The starting design was a nanobody directed against a cupin domain-containing protein from Undibacterium. Every structure and outcome described here was computed, and none was measured in an assay.

Target sequence: MAIPYLQSGQVCSVLPADVATDTLQSLALFKDPHLEVIRMVLPAGKTIPPHHVNGPITIHCLAGEVAVKSEQQTYSLDAGDLQYFAGGVEHQLEAMQASVLLVSIVLIPSSAS

Starting nanobody, numbered sequentially along the chain: QVQLVESGGGLVQAGGSLRLSCAASGSLSNVKEMGWYRQAPGKQRELVAAIFSSGAINYADSVKGRFTISRDNAKNTVYLQMNSLKPGDTAVYYCNLYLRYGRLLFQYWGQGTQVTVSS

Computed backbone of the complex, before any changes:
């Protein structure tokens, strides 16, 4: 069953206190023409292959620890840490333990708008 | 400096078993992950198994149920028990380790040990 997007003004808990990390699901919390916000839930050892997006992106670790590799450097994000990439910067991820990330993506139209 | 020394590779017939060891030495302050990768000729290096400092373990689908990774923290040594070996398991097996310093993670590799499974 698909979970509906947040509507303008609605509130959700990205990391509910009463839900175990291993039972949370990855999902887009909302997507509008300008912004997509995603909760990513990664079990230990899960990898996201090298990729990039056109617009700026933030990766906010809410629980666990995730290694993020970009431009020959690998950084570790603990809970509370936020990492920023400009549009087009390639990165890849590996969860060093069960982790929850909040990812925000600024959507830039491909026709230079 | 960090050194990884693999041992236990060799030639074995299909259906047989081997046990690989990898001893880590040097400046080991915060080991986040130890594991095994393998590379067959003409193929990309692939994960076989990893054990994380949390105790979590990840296996490649192709080895689940046949291979077991374990770690002796007192010796900073990781083992790979390989049972029910198949010719397709033939590869150079590399030990791998991640260390953390502050926000940085550094990856280290061993020299590799050859595993050859004959039919």
């Amino acid at each position: 069953m698909a979970i509906p997007y947040l509507q303008s003004g609605q509130v959700c808990s990205v990391l509910p206190a009463d839900v175990a990390t291993d039972t949370l699901q990855s999902l887009a919390l909302f997507k509008d023409p300008h912004l997509e916000v995603i909760r990513m839930v990664l079990p230990a050892g899960k990898t996201i292959p090298p990729h990039h997006v056109n617009g700026p992106i933030t990766i906010h670790c809410l629980a666990g620890e995730v290694a993020v590799k970009s431009e020959q450097q690998t950084y570790s994000l603990d809970a509370g840490d936020l990492q920023y990439f400009a549009g087009g910067v390639e990165h890849q991820l590996e969860a060093m333990q069960a982790s929850v990330l909040l990812v925000s993506i600024v959507l830039i139209p491909s026709s230079a708008s | 400096q960090v050194q990884l020394v693999e041992s236990g590779g060799g030639l074995v017939q299909a259906g047989g078993s081997l046990r690989l060891s990898c001893a880590a030495s040097g400046s080991l302050s915060n080991v986040k992950e130890m594991g095994w990768y393998r590379q067959a000729p003409g193929k990309q290096r692939e994960l076989v198994a990893a054990i994380f400092s949390s105790g979590a373990i990840n296996y490649a689908d192709s080895v689940k149920g046949r291979f077991t990774i374990s770690r002796d923290n007192a010796k900073n040594t990781v083992y790979l028990q390989m049972n029910s070996l198949k010719p397709g398991d033939t590869a150079v097996y590399y030990c791998n380790l991640y260390l953390r310093y502050g926000r940085l993670l550094f990856q280290y590799w061993g020299q590799g040990t050859q595993v050859t499974v004959s039919s």

The binder's CDR3 lay along a target strand, with R103 and L105 making backbone hydrogen bonds to target S76 and T74. Binder K32, R100 and R103 formed salt bridges with an acidic patch made of target E65, D78 and D81. In CDR2, F52 rested against target G45 and M96, while E33 in CDR1 sat near target E94. Each mutant was built from the best design so far, called the reference, and compared with it.

The first mutation, F52Y, added a hydroxyl to the ring lying on target G45 and M96. With this change, binding was predicted to be better, and the mutant became the reference. The tyrosine kept the packing and added a hydrogen bond to target E94, the likely source of the gain.

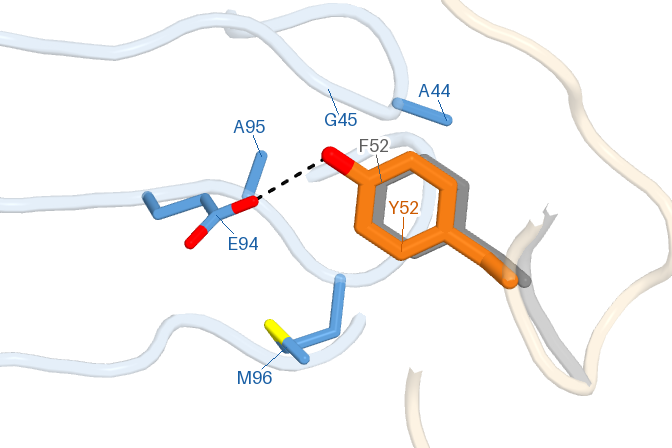
F52Y near target G45, E94 and M96, with the old side chain gray, the new one orange and target residues blue. These views use one predicted model apiece and draw its polar contacts as dashes; only those that persist from model to model count as bonds in the text.

K32R replaced a lysine that formed a salt bridge with target E65. The swap seemed neutral for predicted binding and was not kept. Arginine made the same bridge, apparently offering nothing extra.

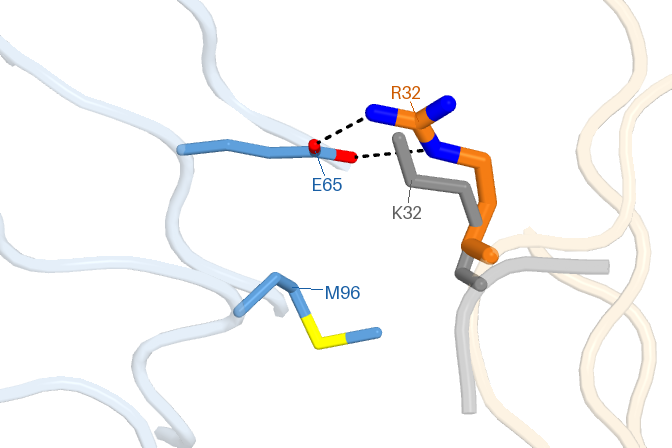
K32R beside target E65 and M96.

N58K+R100W+L104V altered three contacts: N58 hydrogen-bonded to the backbone of target G45, R100 paired with target E65 and D78, and L104 leaned on target Y75. The computed effect was strongly unfavorable, and the reference stood. The mutant could not be placed reliably, so its contacts were unknown. Removing a positive charge from the acidic patch was one plausible cause.

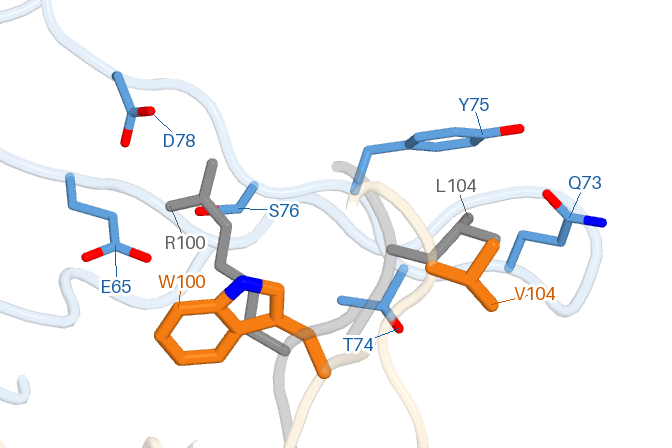
R100W and L104V laid onto the earlier design's pose, near target E65, Y75, S76 and D78.

E33K reversed the charge of a glutamate close to the equally negative target E94. With it included, the binder was expected to outbind the reference, and the mutation was kept. K33 formed a salt bridge with target E94, probably turning repulsion into attraction. Binder Y98 also gained a hydrogen bond to that glutamate and contact with target M96.

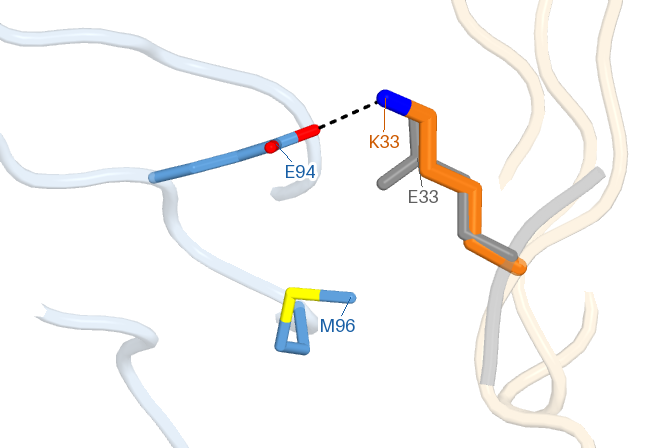
E33K beside target E94 and M96.

K32R was tried again in this background, where K32 still paired with target E65. Binding was predicted to be comparable, so lysine stayed. Arginine again reproduced the bridge, despite its newly positive neighbor.

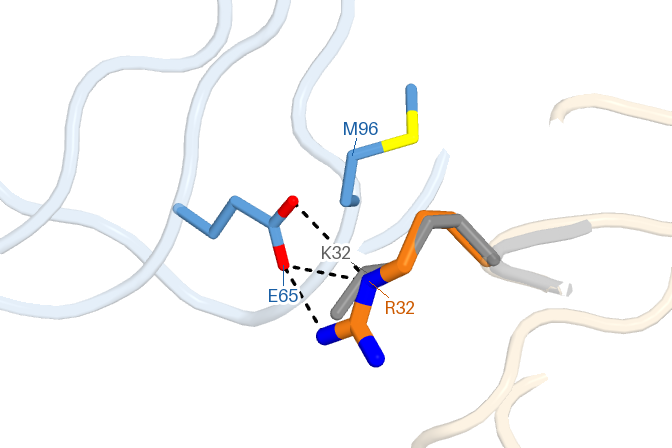
K32R with target E65 and M96.

K32R+N58V+R103K changed the partner of target E65, the asparagine bonded to target G45, and the arginine bridging target D78 and D81. The trio seemed to help predicted binding and became the reference. R32 and K103 preserved the salt bridges, and K103 kept the backbone bond to target S76. V58 only grazed target A44 and G45, and binder L105 lost contact with target A67. These contacts did not explain the gain, though K32R had been neutral alone.

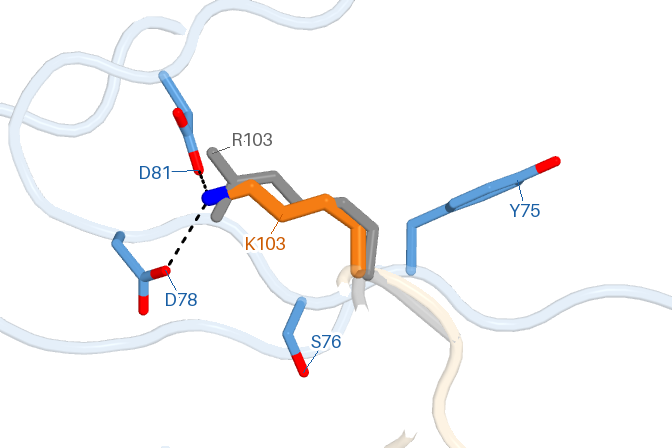
R103K near target Y75, S76, D78 and D81.

S53A removed a hydroxyl from a CDR2 residue with no lasting target contact. It had no appreciable computed effect and was set aside. Alanine also stayed clear of the target, although neighboring S54 picked up a hydrogen bond to the backbone of target M96 and contact with Q97.

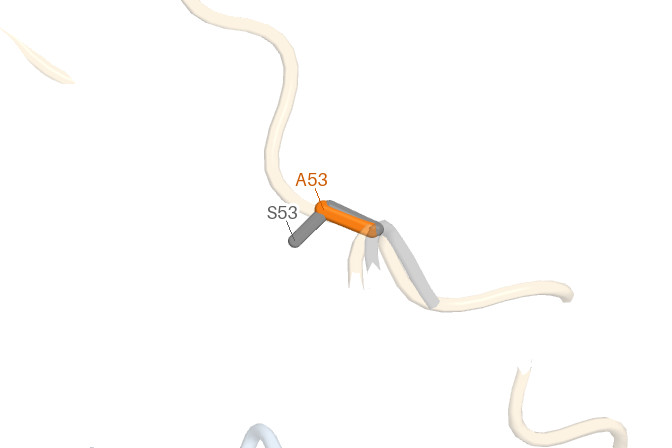
S53A, with no target residue close enough to draw.

S54T added a methyl group to a serine that brushed target M96 and Q97. Carrying it, the binder was expected to track the reference closely, and serine stayed. Threonine settled against target Q97, apparently too small an addition to matter.

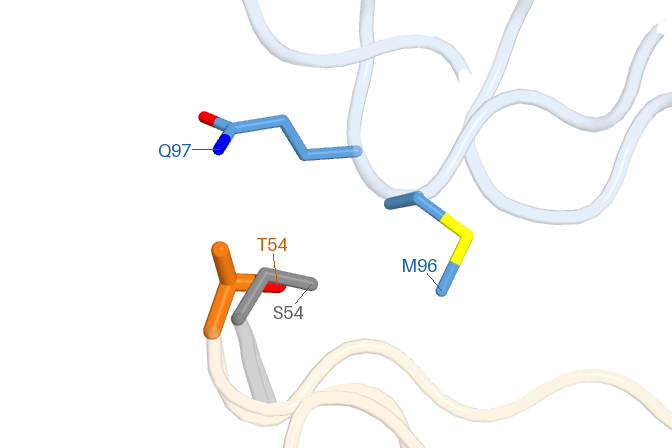
S54T beside target M96 and Q97.

S29Y put a large ring at a CDR1 position that did not engage the target. With this mutation, predicted binding was comparable, and the reference was unchanged. The tyrosine found no stable partner either.

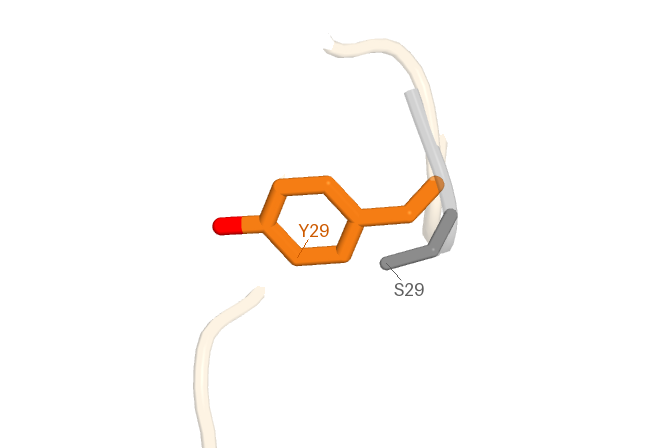
S29Y, with no target residue within drawing range.

R32K+R100K+L104I made conservative swaps at residues contacting target E65, D78, S76 and Y75. The set looked neutral for predicted binding and was not adopted. Both lysines kept the salt bridges, and isoleucine covered target Y75 while reaching Q73. Charge and hydrophobic character seemed to matter more here than exact shape.

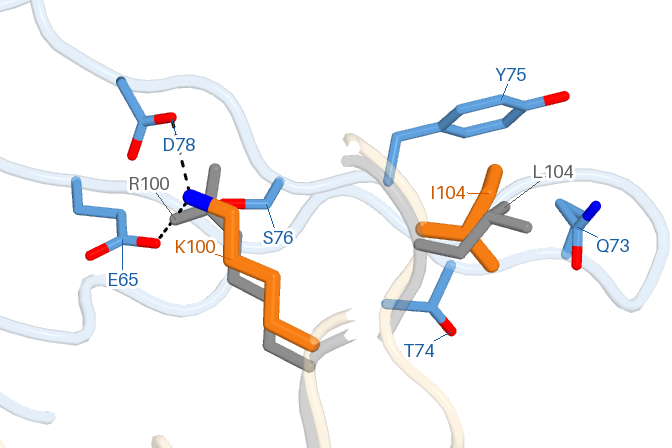
R100K and L104I near target E65, Q73, Y75, S76 and D78.

V58Q+L104W+L105A replaced the valine skimming target A44 and G45 and the leucines lying on target Y75 and T74. The modelled effect was very unfavorable, and the mutant was dropped. Q58 bonded to the backbone of target A44, W104 lay against target Q73 and Y75, and A105 kept its hold on target T74, but binder Y98 lost its contacts with target E94. A bulky ring beside a shortened side chain may have fitted the strand poorly, though no single mutation could be blamed.

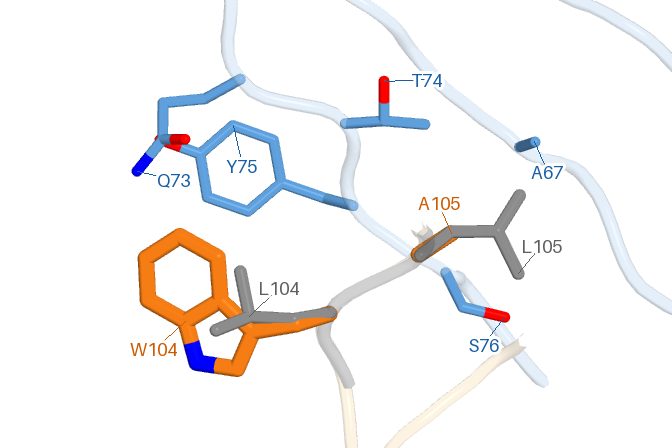
L104W and L105A near target A67 and Q73 through S76.

Y101R introduced a positive charge at a CDR3 position lacking any persistent target contact. With it in place, the binder was predicted to match the reference, which was retained. Arginine found no partner, suggesting that added charge does little unless it reaches an acidic group.

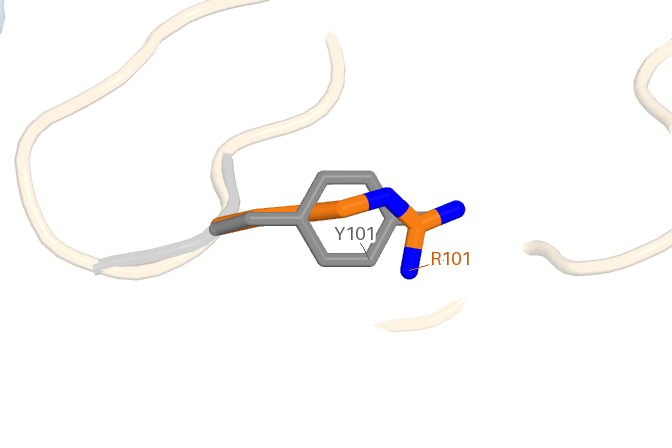
Y101R, with no target residue near enough to show.

R32K+K103L+L105M changed the residues paired with target E65, bridging target D78 and D81, and resting on target T74, respectively. With these substitutions, binding was predicted to be far poorer, and none was kept. K32 held its bridge, the backbone bonds survived, and M105 also reached target M96. Uncharged L103, however, lost both aspartate bridges, a likely cause that this mutant did not isolate.

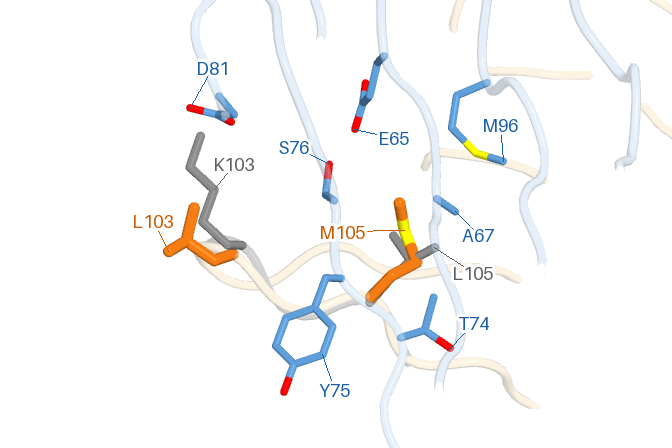
K103L and L105M near target T74, S76, D81 and M96.

R32N+Y98I+F106Y replaced the arginine bridging target E65, a tyrosine touching target E94 and M96, and a phenylalanine with no regular contact. Together they appeared to help predicted binding, and all were carried forward. N32 hydrogen-bonded to target E65, I98 lost the tyrosine's hydrogen bond and made only glancing contact, and Y106 remained unengaged. Meanwhile, binder S54 engaged target M96 and Q97, and binder V58 settled on target A44. Smaller side chains may have let CDR2 sit closer, but the credit could not be divided.

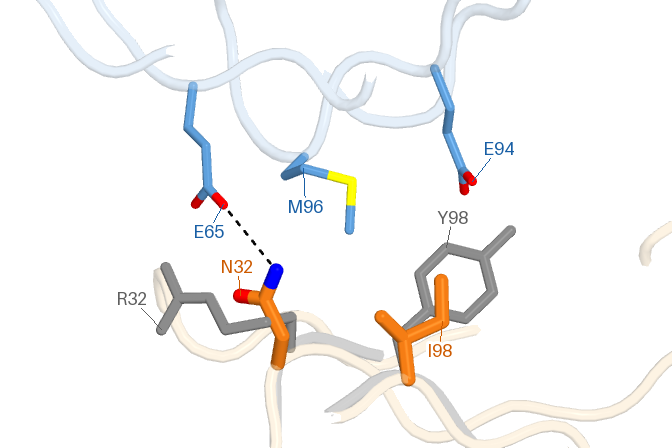
R32N and Y98I near target E65, E94 and M96.

Y52N+I98L+R100L exchanged the ring on target G45, E94 and M96, the lightly touching isoleucine, and the arginine paired with target E65 and D78. The prediction was strongly unfavorable, so the reference remained. N52 lost hold of the target, while L98 and L100 merely brushed it. Binder K33 lost its salt bridge and S54 its contacts, although binder Y37 gained a hydrogen bond to target E94. Losing both ring and charge probably loosened two parts of the interface at once.

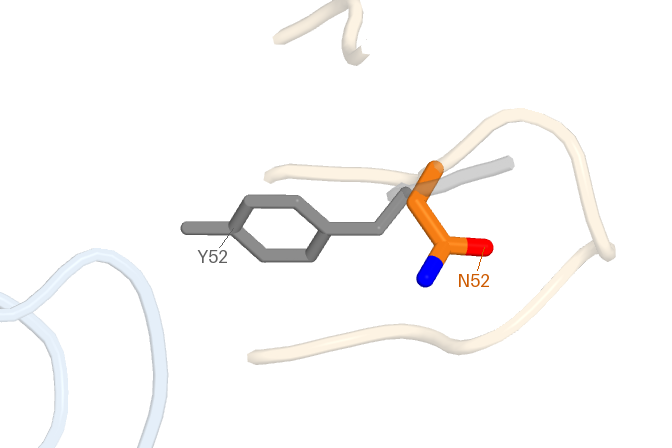
Y52N, with the old binder laid onto the new pose and no target residue close enough to draw.

Y52F+V58A+R100Y altered the tyrosine bonded to target E94, the valine on target A44 and G45, and the same bridging arginine. With these included, the binder was expected to underperform the reference, and they were discarded. F52 still packed but lacked the hydrogen bond, and A58 made little contact. Y100 hydrogen-bonded to target E65, probably a poor substitute for the salt bridges.

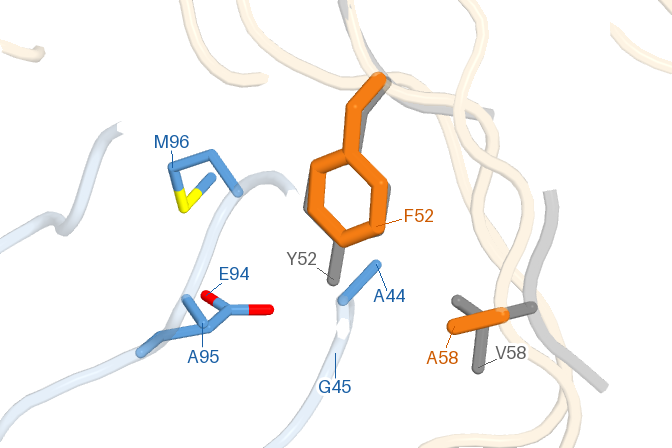
Y52F and V58A near target A44, G45, E94 and M96.

Y52F+L104D+L105I removed the hydroxyl bonded to target E94 and changed both leucines lying along the target strand around Y75. With this set, predicted binding was much poorer, and the reference held. F52 again lost the hydrogen bond, I105 kept most of the leucine's contacts, and D104 scarcely reached target T74 and Y75. Aspartate plausibly cost hydrophobic packing while bringing negative charge toward an acidic surface.

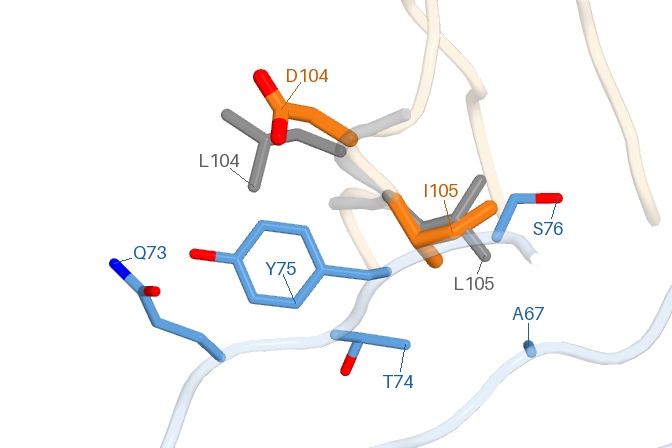
L104D and L105I near target A67 and Q73 through S76.

The best design overall carried K32N+E33K+F52Y+N58V+Y98I+R103K+F106Y relative to the start. It was predicted to bind far better than the starting nanobody, with a confidently modelled interface.

Final sequence: QVQLVESGGGLVQAGGSLRLSCAASGSLSNVNKMGWYRQAPGKQRELVAAIYSSGAIVYADSVKGRFTISRDNAKNTVYLQMNSLKPGDTAVYYCNLILRYGKLLYQYWGQGTQVTVSS

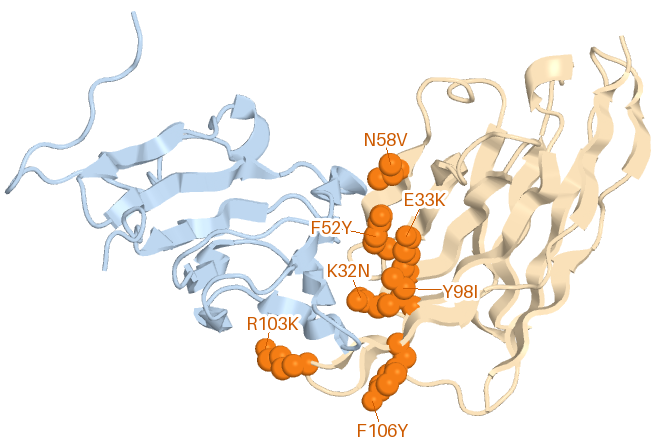
The final complex, with the target pale blue, the binder pale orange and side chains that differ from the start shown as orange spheres.

The predictions favored a binder that met this target's acidic residues with well-placed positive charges: lysine at 33 for target E94, and lysine or arginine at 100 for target E65 and D78 and at 103 for target D78 and D81. They favored tyrosine at 52, which combined packing against target G45 and M96 with a hydrogen bond to E94. Along the target's T74 to S76 strand, they favored backbone pairing supported by medium-sized hydrophobic side chains, leucine or isoleucine at 104 and leucine at 105. Binder position 32 accepted either a positive or a neutral hydrogen-bond donor, valine served at 58, and the mutations tried at 29, 53, 54 and 101 mattered little. The changes to avoid, all inferred from combined mutants, were removing the charge at 100 or 103, losing the ring at 52, and greatly altering size or polarity at 104 and 105.